# Reading a minibinder's interface with an SGNH esterase domain

A tryptophan juts from the start of a helix in the target, an SGNH hydrolase-type esterase domain-containing protein. The site extends from it across a strand edge and two helices. The binding calls here, like the structures, came from prediction rather than measurement.

Target sequence: MLGPDRPLFVVTVRVPYVSWEEPNNKEIHAFTERSENTYLIDWYGRSEGHGEYFAGDGIHLTYEGSQAYVNGIKEVILEVYRDRYGGR

Starting 94-residue minibinder: MSFMEMLRRLLKKAGEDSKNDPFGLTESERESQLEQFDLVEEAVKEAREELEKEGISAPFQVVNIALMAPNGPKKNEADYRKNAAAMLEAARAQ

Folding the sequences together gives this model.
Amino acid sequence: MLGPDRPLFVVTVRVPYVSWEEPNNKEIHAFTERSENTYLIDWYGRSEGHGEYFAGDGIHLTYEGSQAYVNGIKEVILEVYRDRYGGR
Amino acid sequence: MSFMEMLRRLLKKAGEDSKNDPFGLTESERESQLEQFDLVEEAVKEAREELEKEGISAPFQVVNIALMAPNGPKKNEADYRKNAAAMLEAARAQ
Repeated sequence: MLGPDRPLFVVTVRVPYVSWEEPNNKEIHAFTERSENTYLIDWYGRSEGHGEYFAGDGIHLTYEGSQAYVNGIKEVILEVYRDRYGGR
Repeated sequence: MSFMEMLRRLLKKAGEDSKNDPFGLTESERESQLEQFDLVEEAVKEAREELEKEGISAPFQVVNIALMAPNGPKKNEADYRKNAAAMLEAARAQ
């Protein structure tokens, strides 16, 4: 398990009006699909429809958004490790 | 030095030296990206602490390349994807 290749978790992006949002997300999805031991943390998807996560500038996160961001990352990490090592 | 720590340093340097800014981010965008790096570190710390209580050693990495894109002429979708792929390969290689 603990060879030189560590689990890598990759977070998608949601920042409206930047030209690299979509291509960066496309590559993140493709990379996680084609790469062993690599997992997607889909912030873009998890933040869909949650305007309350973003400050008035649409870029900075609110308290609610920051908590959702942290929790979304934790949830994926814990799920992967508990699935792999649960009951040990 | 972790890949995320390297990105954080590059982003801070870019904010100090606008003539050599490789990313072309507004100040607001840069501040938001740095905040997200802080949140990644918070989530990682909390996840590791929980896993340690369960007896699990967790050497994972989390990477956020969010607003990281090359600044310069002739950028298109393929250029952005190529840059993203290179950054992700670098993170995987450590």

The binder laid its second and third helices against the target's helices and paired its strand with the target's strand. Every edit below was made to the binder.

## Candidate 1

E35→H, A47→L and E50→W altered the second helix, where E35 grazed target H60, A47 touched target I77, and E50 formed salt bridges with target K74 and R82. Predicted affinity stayed level with the start, which remained the running best. W50 kept only target L78, suggesting those bridges were dispensable or offset by L47's wider packing.

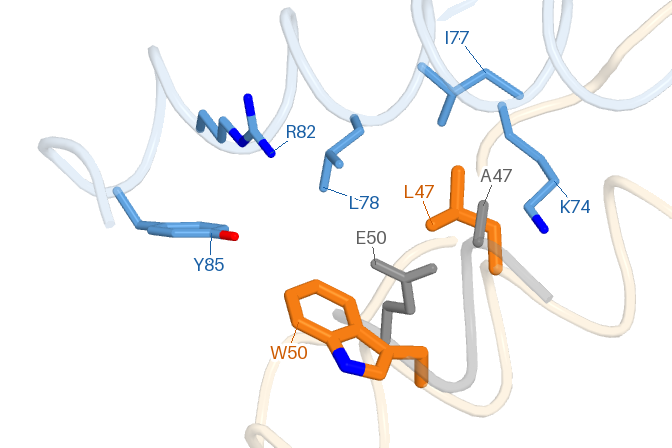
E50→W and A47→L near target K74, I77, L78 and R82, with old side chains gray, new ones orange and target residues blue. Throughout, dashed lines are the polar contacts of just the one model drawn; the text goes by what most predictions agree on, which may be fewer bonds.

## Candidate 2

I56→G removed a loop side chain resting on target Y81 and Y85, while A85→P and E89→R changed third-helix contacts with target E27 and F31. With these applied, modelled binding was reduced. G56 made no steady contact, and proline may have strained the helix.

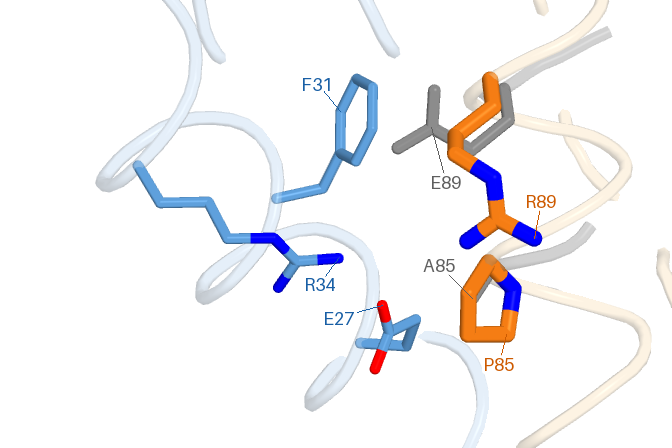
A85→P and E89→R beside target E27, F31 and R34.

## Candidate 3

E46→R reversed a charge paired with target K74, alongside V62→S near target F9 and E89→P against target F31. The edits were expected to weaken binding. R46 still touched that lysine but could not bridge to it, a plausible cost alongside a helical proline.

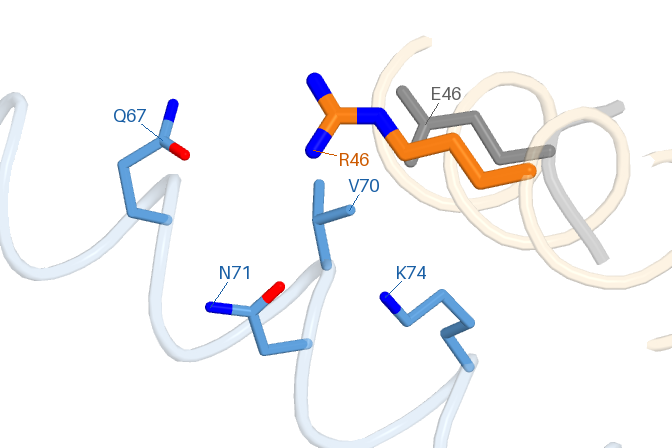
E46→R near target V70 and K74.

## Candidate 4

S32→A removed a hydroxyl bonded to target I59's backbone. A66→P and L67→P replaced loop residues whose backbones bonded to target N24 and W20. Binding rose, per the model, making this the running best. All three hydrogen bonds disappeared, but A32 still packed against target I59 and H60, and P67 against the tryptophan. The prolines may have usefully stiffened the loop, though no edit was isolated.

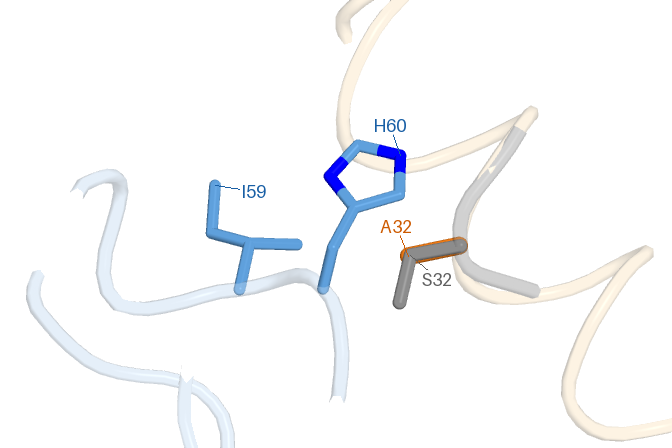
S32→A beside target I59 and H60.

## Candidate 5

A43→I, V63→I and E89→W enlarged residues touching target V70, V10 and F31, respectively. Computed affinity matched the running best, so none was kept. I43 also reached target K74, and I63 retained its strand pairing, probably because backbone bonds depend little on an added methyl group.

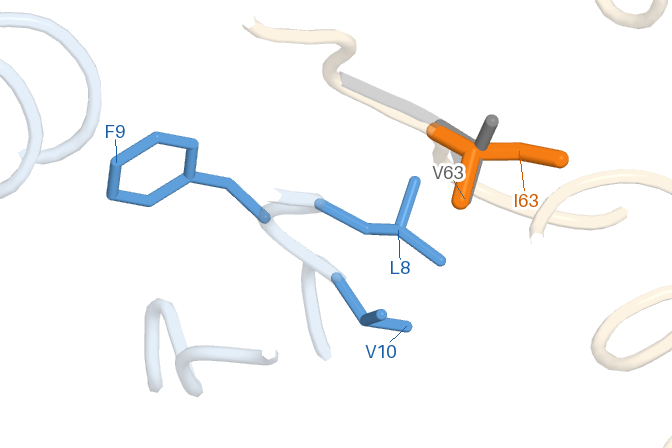
V63→I against target L8, F9 and V10.

## Candidate 6

L39→F changed a helix residue lying on target Y69, E50→R the partner of target R82, and V62→T a strand residue touching target F9 and I77. Predicted binding was maintained, and the running best stood. F39 added target L61, while R50 put like charges together. Either these effects were small or they cancelled.

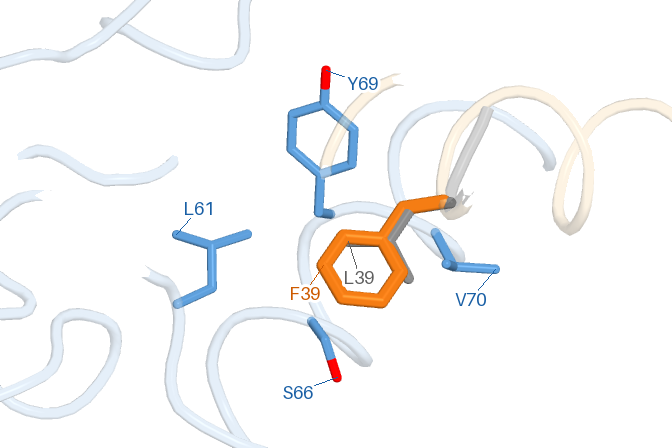
L39→F among target L61, S66, Y69 and V70.

## Candidate 7

E50→Y replaced the partner of target R82. In the third helix, L88→M altered packing against target V10, I28 and F31, and R92→P replaced a residue touching target F31 and S35. Binding was expected to weaken. M88 lost target V10 and P92 lost both partners, likelier causes than the previously tolerant position 50.

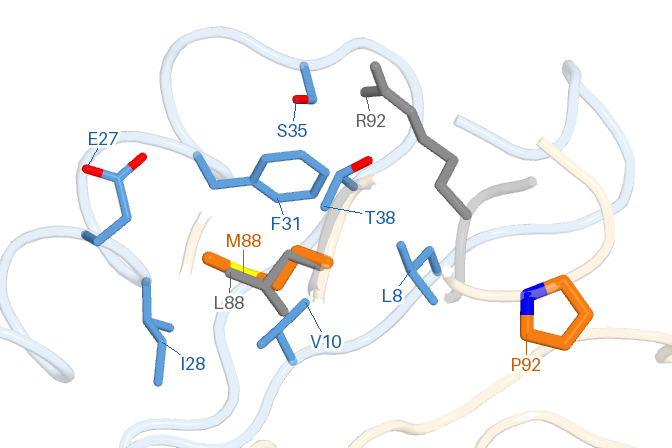
L88→M and R92→P near target V10, I28, F31 and S35.

## Candidate 8

P59→D and A69→G changed loop residues with little or no target contact, while R81→A shortened a helix residue salt-bridged to target E27. Binding dropped in the model. D59 touched target R6, but A81 scarcely reached the target, so losing arginine's charge and length probably mattered.

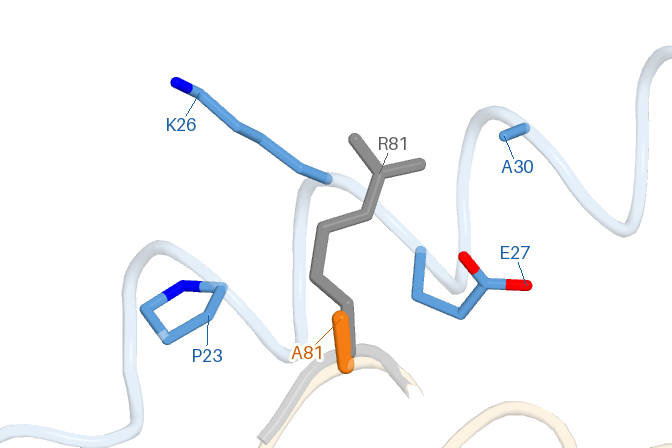
R81→A opposite target P23, K26 and E27.

## Candidate 9

A58→D altered a loop contact with target Y81, and L88→K and E89→F changed two contacts with target F31. Predicted affinity fell sharply. Although D58 gained a hydrogen bond to target Y85, K88 brought a charge against hydrophobic target I28 and F31, where shedding water was probably costly.

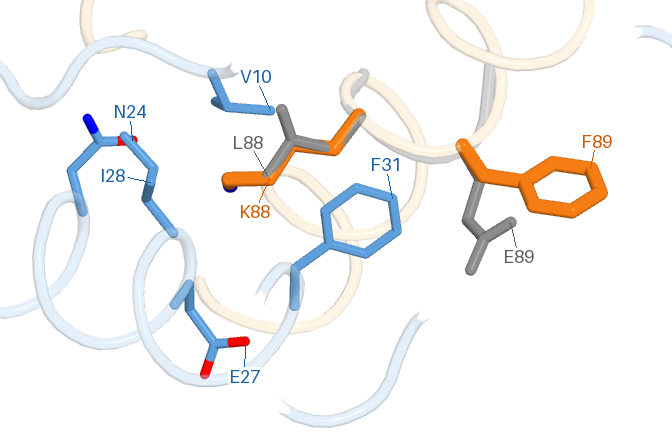
L88→K and E89→F near target E27, I28 and F31.

## Candidate 10

E42→D shortened a helix residue touching target V70, N64→G removed a loop side chain bonded to target Y69, and L88→I reshaped a contact with target I28. Modelled binding was reduced. I88 kept its partners while D42 and G64 lost theirs, so lost contacts, a looser loop or altered branching could have contributed.

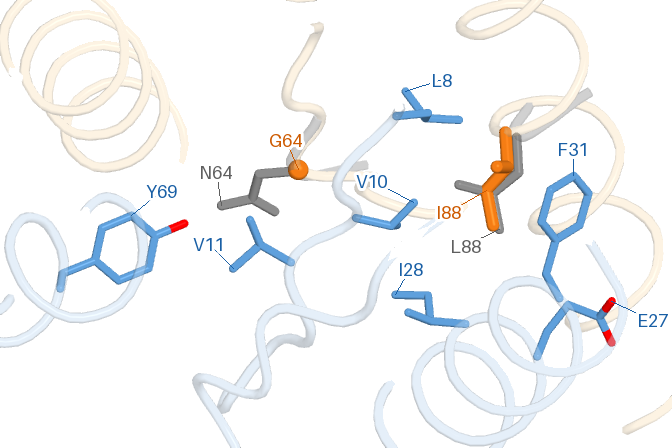
L88→I and N64→G with target V10, I28, F31 and Y69.

## Candidate 11

A43→L enlarged a residue facing target V70 and I73, while E46→Y and R92→M replaced the polar partners of target K74 and S35. The set was expected to weaken binding greatly. Y46 traded its salt bridge for a hydrogen bond, and M92 kept only target F31. Crowding by L43 may have compounded those losses.

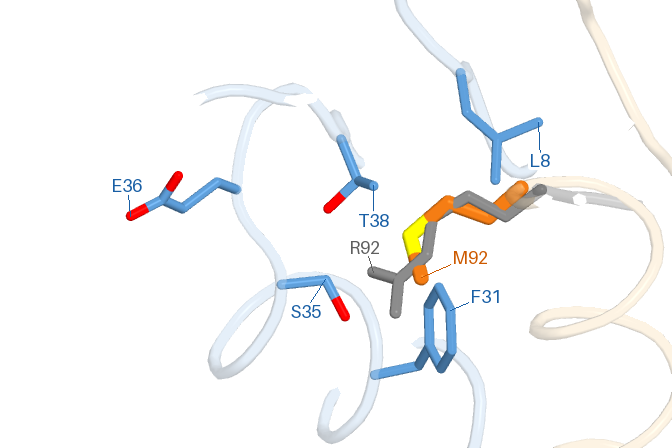
R92→M beside target F31 and S35.

## Candidate 12

E50→I, Q61→W and A85→N changed residues touching target R82, L8 and E27, respectively. Binding held steady, per the model, and nothing was carried forward. W61 preserved backbone bonds to target P7 and F9, and N85 bonded to target R34. The salt bridge at binder position 50 again seemed expendable.

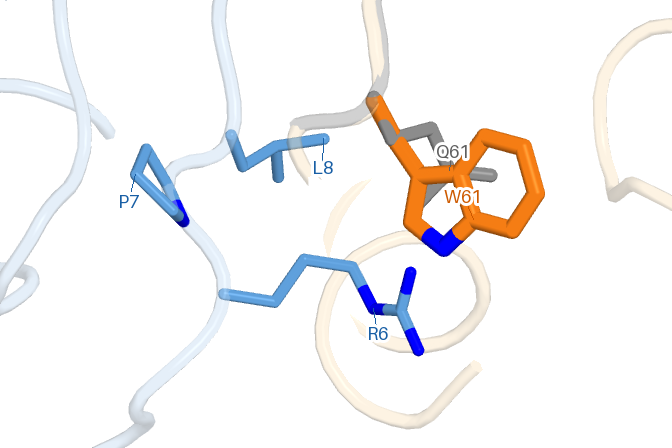
Q61→W alongside target R6, P7 and L8.

## Candidate 13

E46→L and E50→I removed the acids paired with target K74 and R82. F60→R replaced a loop residue nestled among target P7, F9, I77 and Y81. Computed affinity fell. Both bridges vanished and R60 kept only target I77 and Y81, suggesting that arginine filled this nonpolar pocket poorly.

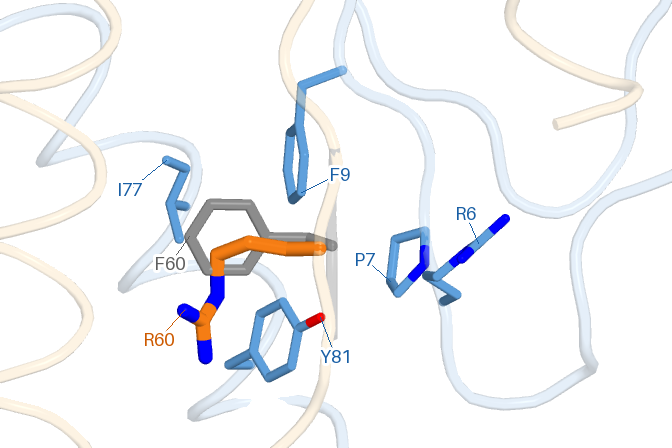
F60→R among target P7, F9, I77 and Y81.

## Candidate 14

N20→K changed a loop residue without steady contacts, P59→E one grazing target Y81, and E77→D a helix residue bridged to target K26. Predicted binding was maintained, leaving the running best unchanged. E59 made a backbone hydrogen bond with target Y81, while the shorter D77 lost its bridge, apparently at little net cost.

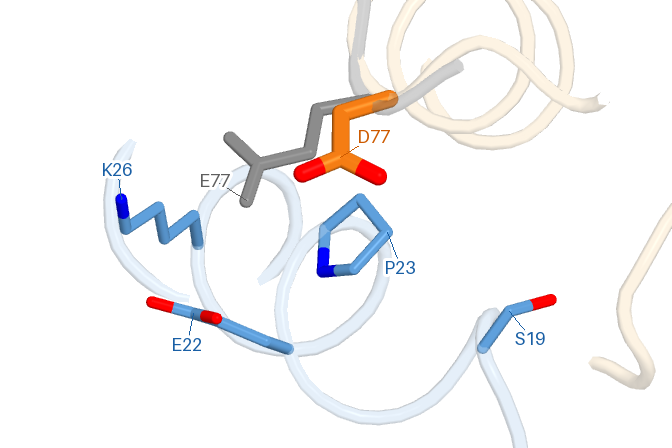
E77→D near target E22, P23 and K26.

## Candidate 15

S18→P changed a loop residue without steady contacts, P59→E was retried near target Y81, and N64→L replaced the hydrogen-bond partner of target Y69. The trio was expected to improve binding and became the running best. E59 again made its backbone bond, while L64 only brushed the target. The contacts did not explain the gain, and P59→E had already appeared in a level candidate.

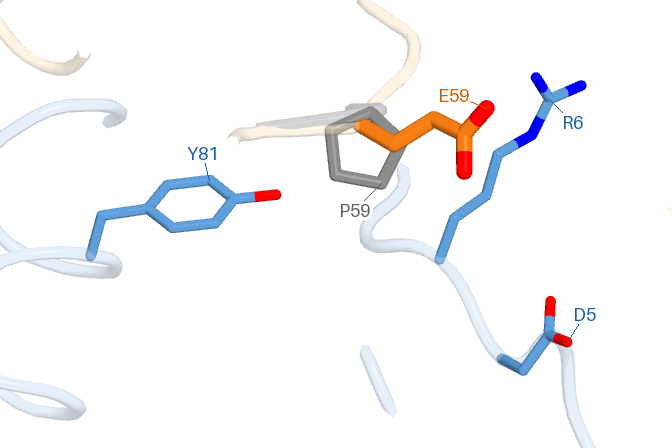
P59→E near target R6 and Y81.

## Candidate 16

E59→Q changed the residue bonded to target Y81, while F60→N and V62→I changed two packed against target F9. Binding dropped in the model. N60 lost the pocket, and I62 made the backbone bonds previously made by binder Q61. The strand had apparently slipped, perhaps for lack of its aromatic anchor.

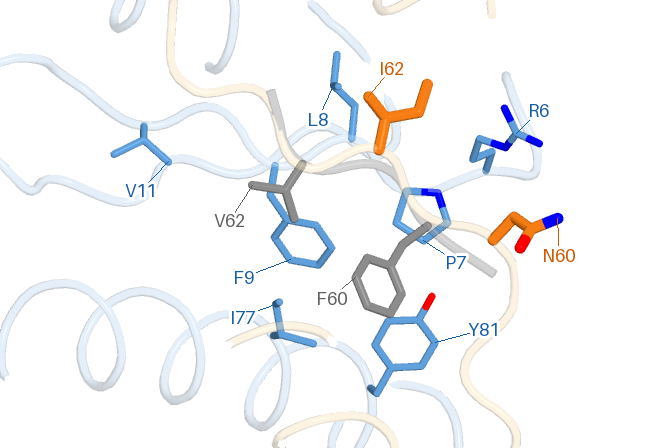
V62→I and F60→N near target P7, L8, F9 and Y81.

## Candidate 17

A43→K put a charge opposite target V70 and I73, S57→P changed a loop residue without steady contacts, and P67→M replaced a proline on target W20. Predicted affinity fell steeply. M67 gained contacts, but K43 lost target I73 and bonded to target N71. Lysine probably fitted badly against this hydrophobic patch, close to positive target K74.

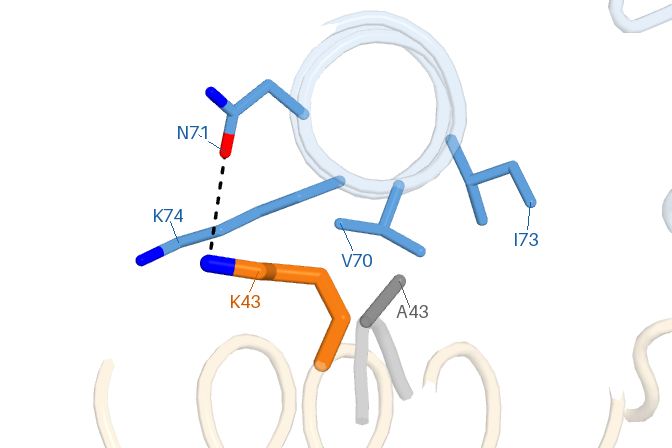
A43→K among target V70, N71, I73 and K74.

## Candidate 18

L51→V shortened a helix residue on target L78 and Y81, while V62→M and E89→L changed contacts with target F9 and F31. Modelled binding was reduced. M62 added target I41 and I77, but V51 lost target L78 and binder E50 lost its bridge, suggesting a less well seated second helix.

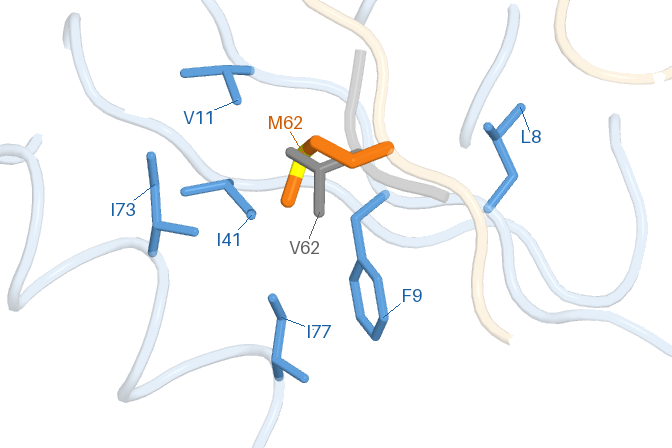
V62→M near target F9, I41 and I77.

## The resulting design

Candidate 15 was the best overall, carrying S32→A, A66→P and L67→P together with S18→P, P59→E and N64→L. It was predicted to bind better than the start, with a confidently modelled interface.

Final sequence: MSFMEMLRRLLKKAGEDPKNDPFGLTESEREAQLEQFDLVEEAVKEAREELEKEGISAEFQVVLIPPMAPNGPKKNEADYRKNAAAMLEAARAQ

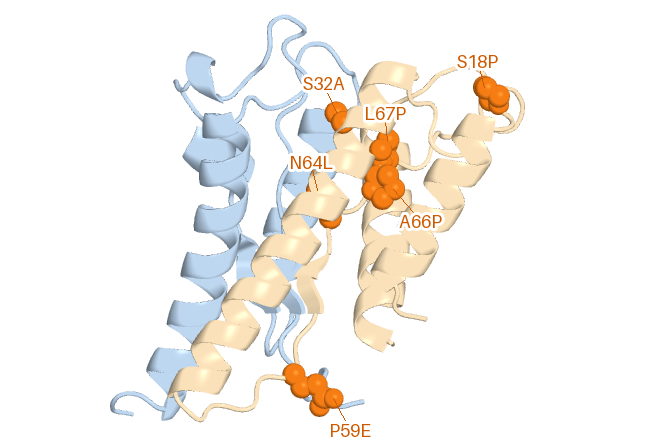
The final complex, with the target pale blue, the binder pale orange and side chains that differ from the start as orange spheres.

## What this target wants

The predictions favored a binder strand whose positions 61 and 63 paired with the backbone of target P7, F9 and V11, flanked by hydrophobic anchors. These were phenylalanine at 60, leucine at 88 against target V10, I28 and F31, and nonpolar residues at 43, 51 and 56. They also favored binder E46 opposite target K74, R81 opposite target E27, and R92 near target F31. Alanine at 32 and prolines at 66 and 67, near target W20, were favored as a group, while position 50 accepted varied side chains.

Because edits came in threes, each assignment remained an inference. On that footing, the predictions argued against lysine at binder position 43 or 88, polar replacements for F60, loss of the acid at 46, and proline within the third helix.